# Designing a small binder for a GAF domain protein

How can a small protein grip a surface where greasy side chains lie among polar groups? Covering hydrocarbon is favorable, but a polar group stripped of water needs a new partner. Here the surface belongs to a GAF domain-containing protein from Armatimonadota.

Target sequence: MVSPDTGSALLARIEDVIAATPGRDAAVLAALRLVAERLPHYRWVGVYLLDVGMLNLGPYVGEPTEHTLIPVGQGVCGTAVALKQNQVVSDVRTLDNYLACSALTRSEIVVLIRDPATGTILGQIDADGHEVGAFDASDEAFLEQVAARFAPLYTHGR

Starting binder, 63 residues: NPDDFSEETYKEAMEDLKALVKEYGDEMTDEQILDILIFAYGGKLSDKSKDDFKEKMRELLNQ

Every structure and outcome below is a model's prediction, plausible but untested by experiment. Each mutant is compared with the parent sequence, the best design so far. Replaced residues are the binder's, and the residues they contact are the target's.

## Mutant 1

The starting binder has no reliable placement on the target. What follows from glutamate in place of Ala40, in its second helix?

The mutant is predicted to bind more weakly and is dropped. It too lacks a dependable position, so no contacts explain the loss.

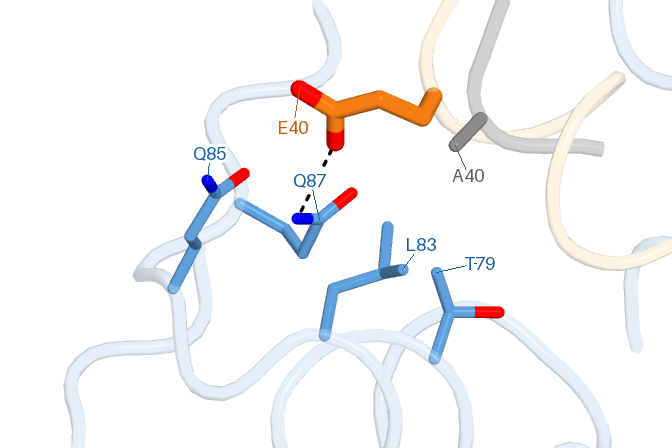
Glutamate in place of Ala40 near target Thr79, Leu83, Gln85 and Gln87, with the old side chain gray, the new one orange and target residues blue. Dashes in these pictures mark polar contacts in a single prediction; the discussion ignores those that don't recur across predictions.

## Mutant 2

What about methionine in place of neighboring Phe39, which also has no established contacts?

This mutant is predicted to bind far more tightly and becomes the parent sequence. The binder now settles, with Met39 against the target's Gly75, Val76, Thr79 and Leu95. A flexible, nonpolar chain probably fits this patch better than a rigid ring.

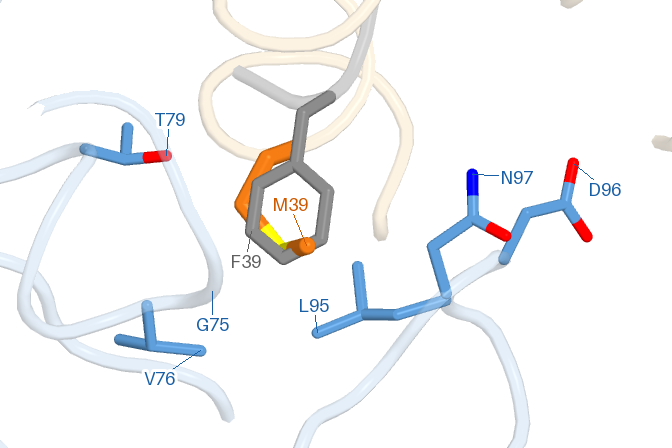
Methionine in place of Phe39, with target Gly75, Val76, Thr79 and Leu95.

## Mutant 3

In the first helix, Asp16 rests on the target's Leu83 and hydrogen-bonds to Gln85. What happens with threonine in place of Asp16 and glutamate in place of Met39, the residue on the Val76 patch?

The pair is expected to hurt and is discarded. The binder relocates, putting Thr16 on the target's Pro22 and Glu39 against Ala26 and the like-charged Asp25. A carboxylate plausibly suits the old greasy patch poorly, though either replacement could be responsible.

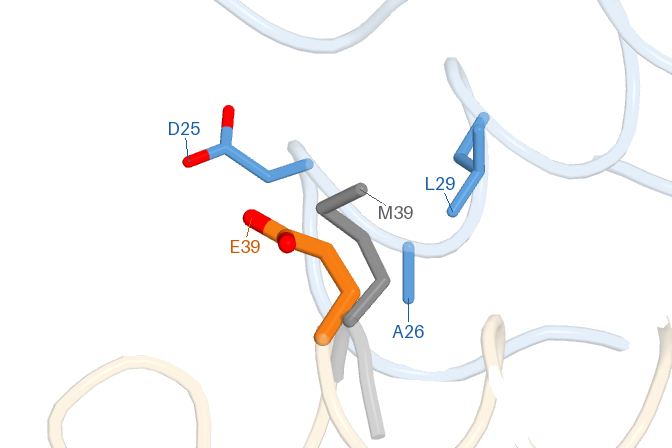
Glutamate in place of Met39 near target Asp25, Ala26 and Leu29, with the old binder laid onto the new pose.

## Mutant 4

Loop residue Met28 leans on the target's Val72. How does the binder fare with tyrosine in place of Met28 and phenylalanine in place of Met39, which covers Val76 and Leu95?

It is predicted to bind much worse and loses its defined placement, so Met28 and Met39 stay. Restoring Phe39 may be enough to explain this, leaving the tyrosine's effect unknown.

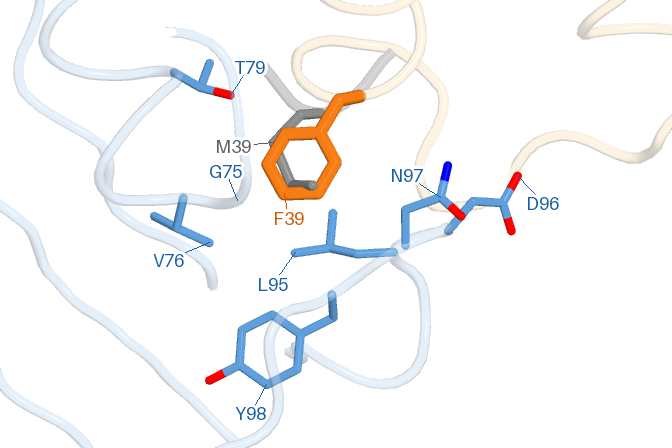
Phenylalanine in place of Met39, with target Gly75, Val76, Thr79 and Leu95.

## Mutant 5

Does lysine in place of Asp16, a charge reversal beside the target's Leu83 and Gln85, matter?

Predicted binding is about the same, and the parent sequence stands. Lys16 keeps both contacts and adds a hydrogen bond to the Leu83 backbone, while binder Met28 loses its packing on Val72. Hydrogen bonding seems to matter more here than the sign of the charge.

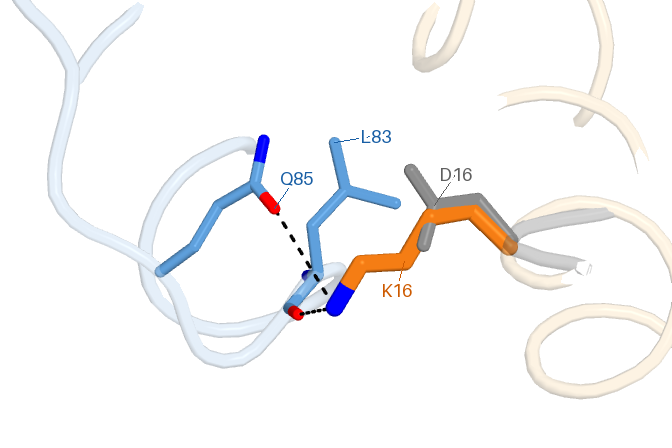
Lysine in place of Asp16, with target Leu83 and Gln85.

## Mutant 6

First-helix Glu23 forms a salt bridge with the target's Lys84. What comes of aspartate in place of Glu23, plus asparagine in place of Asp16, the partner of Leu83 and Gln85?

Together they are expected to help, and both are carried forward. Both positions keep their contacts, so the cause is unclear. A neutral amide may be cheaper to bury beside Leu83.

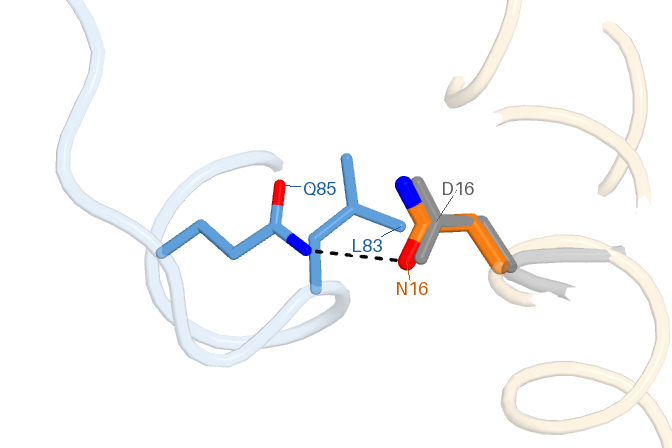
Asparagine in place of Asp16, with target Leu83 and Gln85.

## Mutant 7

First-helix Glu12 only grazes the target's Gln85, while Met39 covers the Val76 patch. What is the effect of aspartate in place of Glu12 and tyrosine in place of Met39?

The mutant is predicted to bind far more weakly and is set aside. Asp12 has no lasting contact. Tyr39 retains the packing and adds hydrogen bonds to the backbone of target Asp96, Asn97 and Tyr98, so more contacts need not mean a better design. The ring may strain the fit, but Asp12 could also contribute.

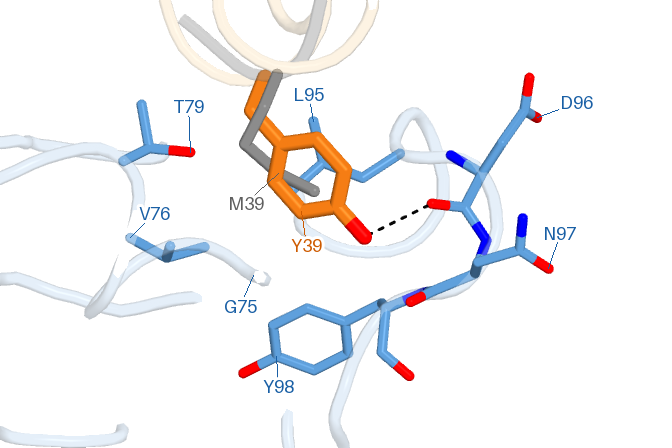
Tyrosine in place of Met39, with target Val76, Leu95, Asp96, Asn97 and Tyr98.

## Mutant 8

Tyr24, in the first helix, lies on the target's Val72 and Ala82; Gly43, in the second, brushes Thr94 and Leu95. What about phenylalanine in place of Tyr24 and aspartate in place of Gly43?

Tighter binding is predicted, making this the parent sequence. Phe24 keeps the same partners, though binder Met28 loosens from Val72. Asp43 meets Val89 and hydrogen-bonds to the Ser90 backbone, a plausible source of the gain.

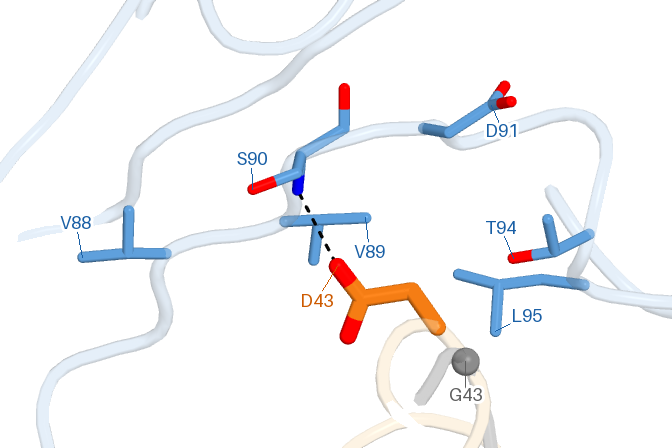
Aspartate in place of Gly43, with target Val89, Ser90, Thr94 and Leu95.

## Mutant 9

First-helix Leu20 covers the target's Ala82 and Leu83, and Asp43 engages Val89 and Ser90. How do methionine in place of Leu20 and histidine in place of Asp43 fare?

They are expected to hurt greatly, and neither is kept. Met20 loses Ala82, while His43 touches Val89 and Leu95 without the backbone hydrogen bond. Either loss could be costly.

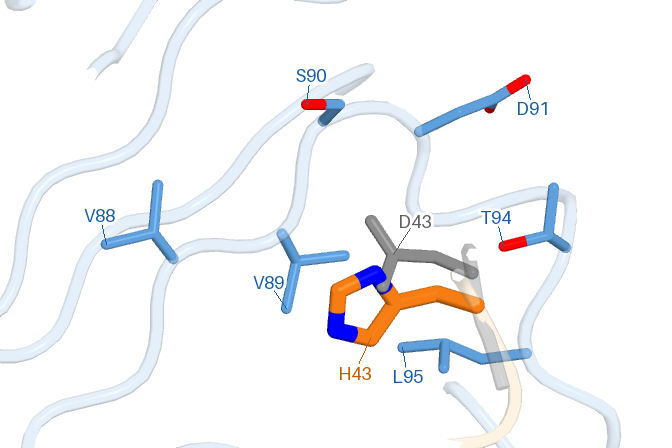
Histidine in place of Asp43, with target Val89, Ser90 and Leu95.

## Mutant 10

Asp23 pairs with the target's Lys84, and second-helix Ile38 skims Leu95. What results from glutamate in place of Asp23 and methionine in place of Ile38?

The mutant is predicted to bind better and takes over as the parent sequence. The salt bridge persists and Met38 remains marginal, so the contacts do not explain the gain or assign it to either replacement.

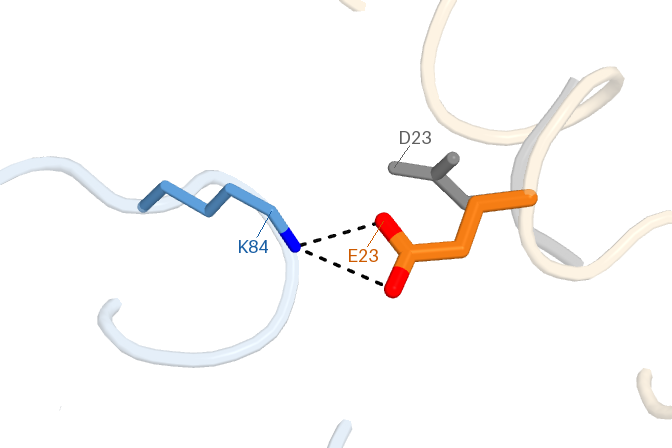
Glutamate in place of Asp23, with target Lys84.

## Mutant 11

Met28 now only brushes the target's Val72 and Gly73. What does phenylalanine in place of Met28 do?

Much weaker binding is predicted, and the replacement is dropped. The binder shifts, placing Phe28 on target Val17, Ala30, Arg33 and Leu34. In this sequence, the ring may favor a competing surface.

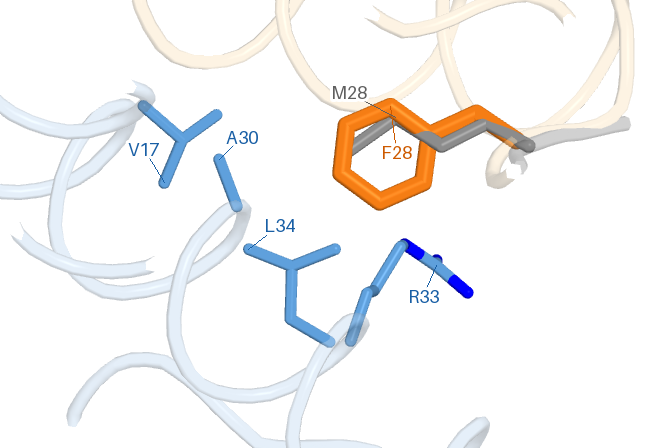
Phenylalanine in place of Met28 near target Val17, Ala30, Arg33 and Leu34, with the old binder laid onto the new pose.

## Mutant 12

Phe24 sits on the target's Val72 and Ala82, and second-helix Asp35 just reaches Asn97. What happens with lysine in place of Phe24 and asparagine in place of Asp35?

This mutant is predicted to bind worse and goes no further. Asn35 stays peripheral, while Lys24 holds no steady contact. Lost aromatic packing is the likelier cause.

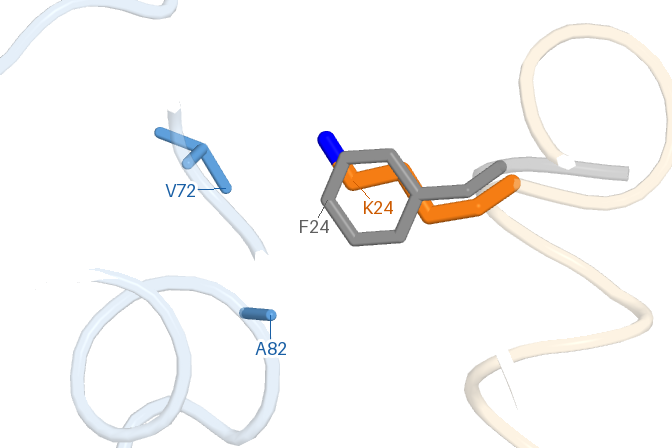
Lysine in place of Phe24, with target Val72 and Ala82.

## Mutant 13

How much does methionine in place of Glu12 matter, given that the glutamate hardly meets the target's Gln85?

It is expected to hurt severely, so Glu12 stays. The binder no longer has a trustworthy position, which the loss of so faint a contact does not explain.

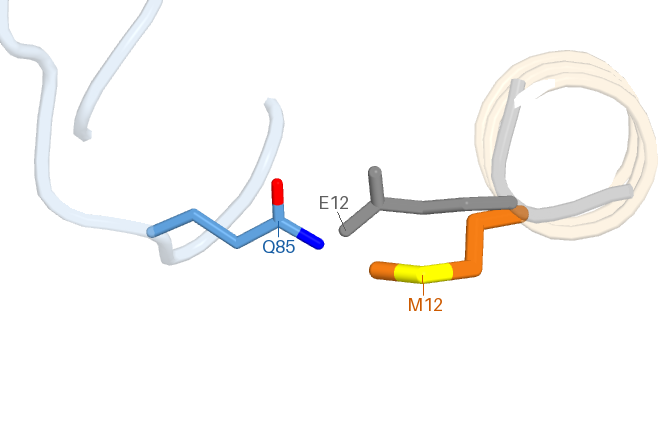
Methionine in place of Glu12 near target Gln85, with the mutant laid onto the earlier design's pose.

## Mutant 14

Loop residue Asp4 has no regular partner, while Phe24 covers the target's Val72 and Ala82. What about glycine in place of Asp4 and tyrosine in place of Phe24?

Predicted binding hardly changes, and neither is adopted. Gly4 also lacks a steady partner, and Tyr24 preserves the packing.

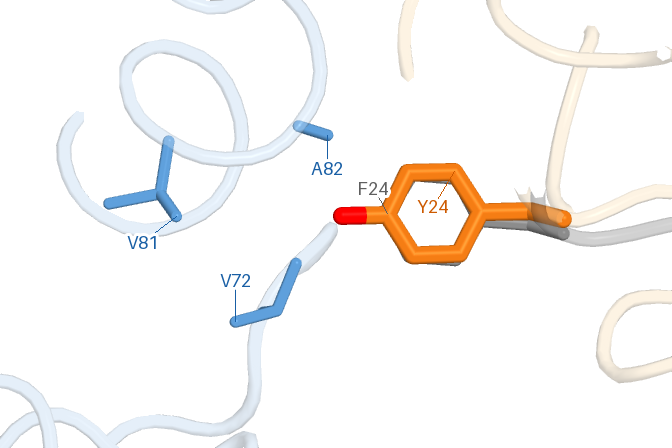
Tyrosine in place of Phe24, with target Val72, Val81 and Ala82.

## Mutant 15

What does tyrosine in place of Phe24 do alone, over the target's Val72 and Ala82?

The mutant is predicted to bind about as well, and Phe24 remains. Both rings cover the same residues, so the hydroxyl appears unimportant. This points to Asp43 as the useful replacement in mutant 8.

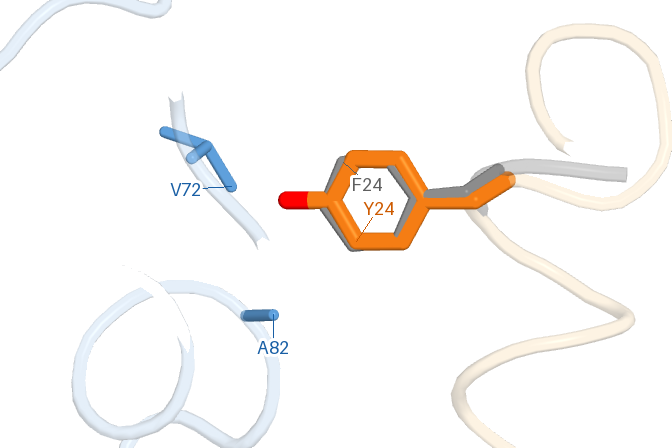
Tyrosine in place of Phe24, with target Val72 and Ala82.

## Mutant 16

Phe24 lies on the target's Val72 and Ala82, with Met28 lightly touching Val72 and Gly73. What follows from tyrosine in place of Phe24 together with phenylalanine in place of Met28?

No real change in binding is predicted, so the parent sequence holds. Tyr24 keeps its partners, and Phe28 now rests on Val72 and Gly73. The contrast with mutant 11 suggests that Phe28's effect depends on residue 24, for reasons the contacts leave open.

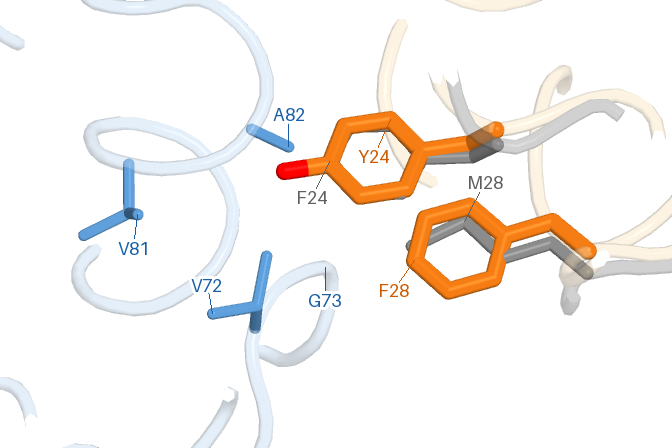
Tyrosine in place of Phe24 and phenylalanine in place of Met28, with target Val72, Gly73, Val81 and Ala82.

## Mutant 17

Asn16 contacts the target's Leu83 and Gln85, and Glu23 pairs with Lys84. How does the binder respond to leucine in place of Asn16 and arginine in place of Glu23?

It is predicted to bind far worse, and both are discarded. The binder moves, with Leu16 on target Pro22 and residue 23 making a backbone hydrogen bond to target Arg13. Leucine's side chain cannot hydrogen-bond to Gln85 and arginine would repel Lys84, so both may undermine the earlier arrangement.

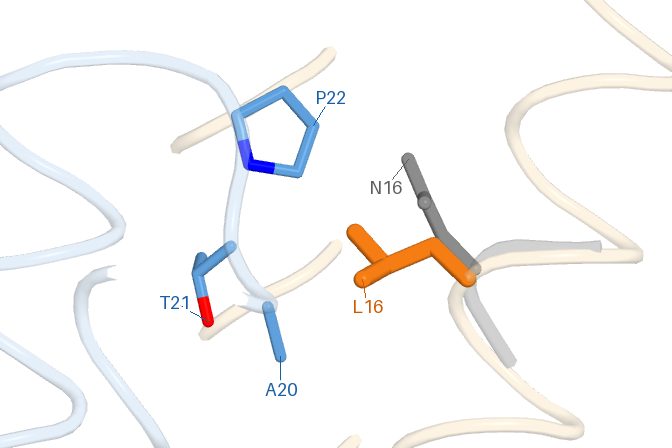
Leucine in place of Asn16 near target Ala20, Thr21 and Pro22, with the old binder laid onto the new pose.

## What this target wants

The best design is mutant 10: NPDDFSEETYKEAMENLKALVKEFGDEMTDEQILDILMMAYGDKLSDKSKDDFKEKMRELLNQ

It is predicted to bind far better than the start, with a confidently modelled interface. It differs by Asn16, Phe24, Met38, Met39 and Asp43.

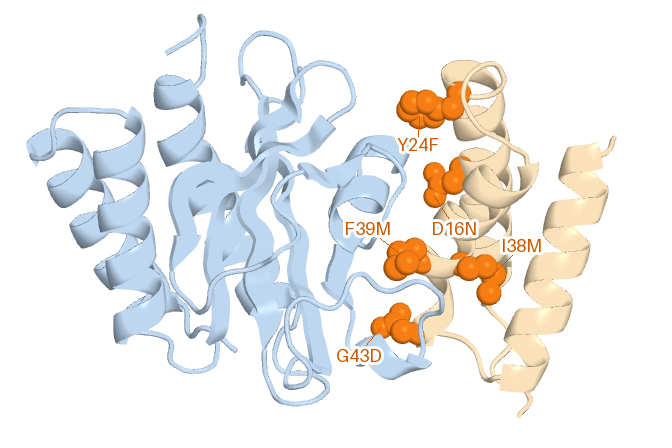
The final complex, with the target pale blue, the binder pale orange and side chains that differ from the start as orange spheres.

The predictions favor a nonpolar center. Flexible Met39 covers the target's Gly75, Val76, Thr79 and Leu95; Leu20 covers Ala82 and Leu83; and either phenylalanine or tyrosine at 24 covers Val72 and Ala82. Binder Ile36, never varied, lies against Gly73, Thr79, Ala82 and Leu83.

Around this center, they favor a hydrogen-bonding side chain at 16 for the target's Gln85, an acid at 23 for Lys84, and aspartate at 43 for the Ser90 backbone. Lys50, also never varied, reaches from the binder's third helix to the backbone of target Thr94.

They disfavor phenylalanine at 39, methionine at 12, and phenylalanine at 28 alongside Phe24. Tyrosine or glutamate at 39, lysine at 24, arginine at 23, histidine at 43, methionine at 20, and leucine or threonine at 16 also look best avoided, though each appears only with a second replacement.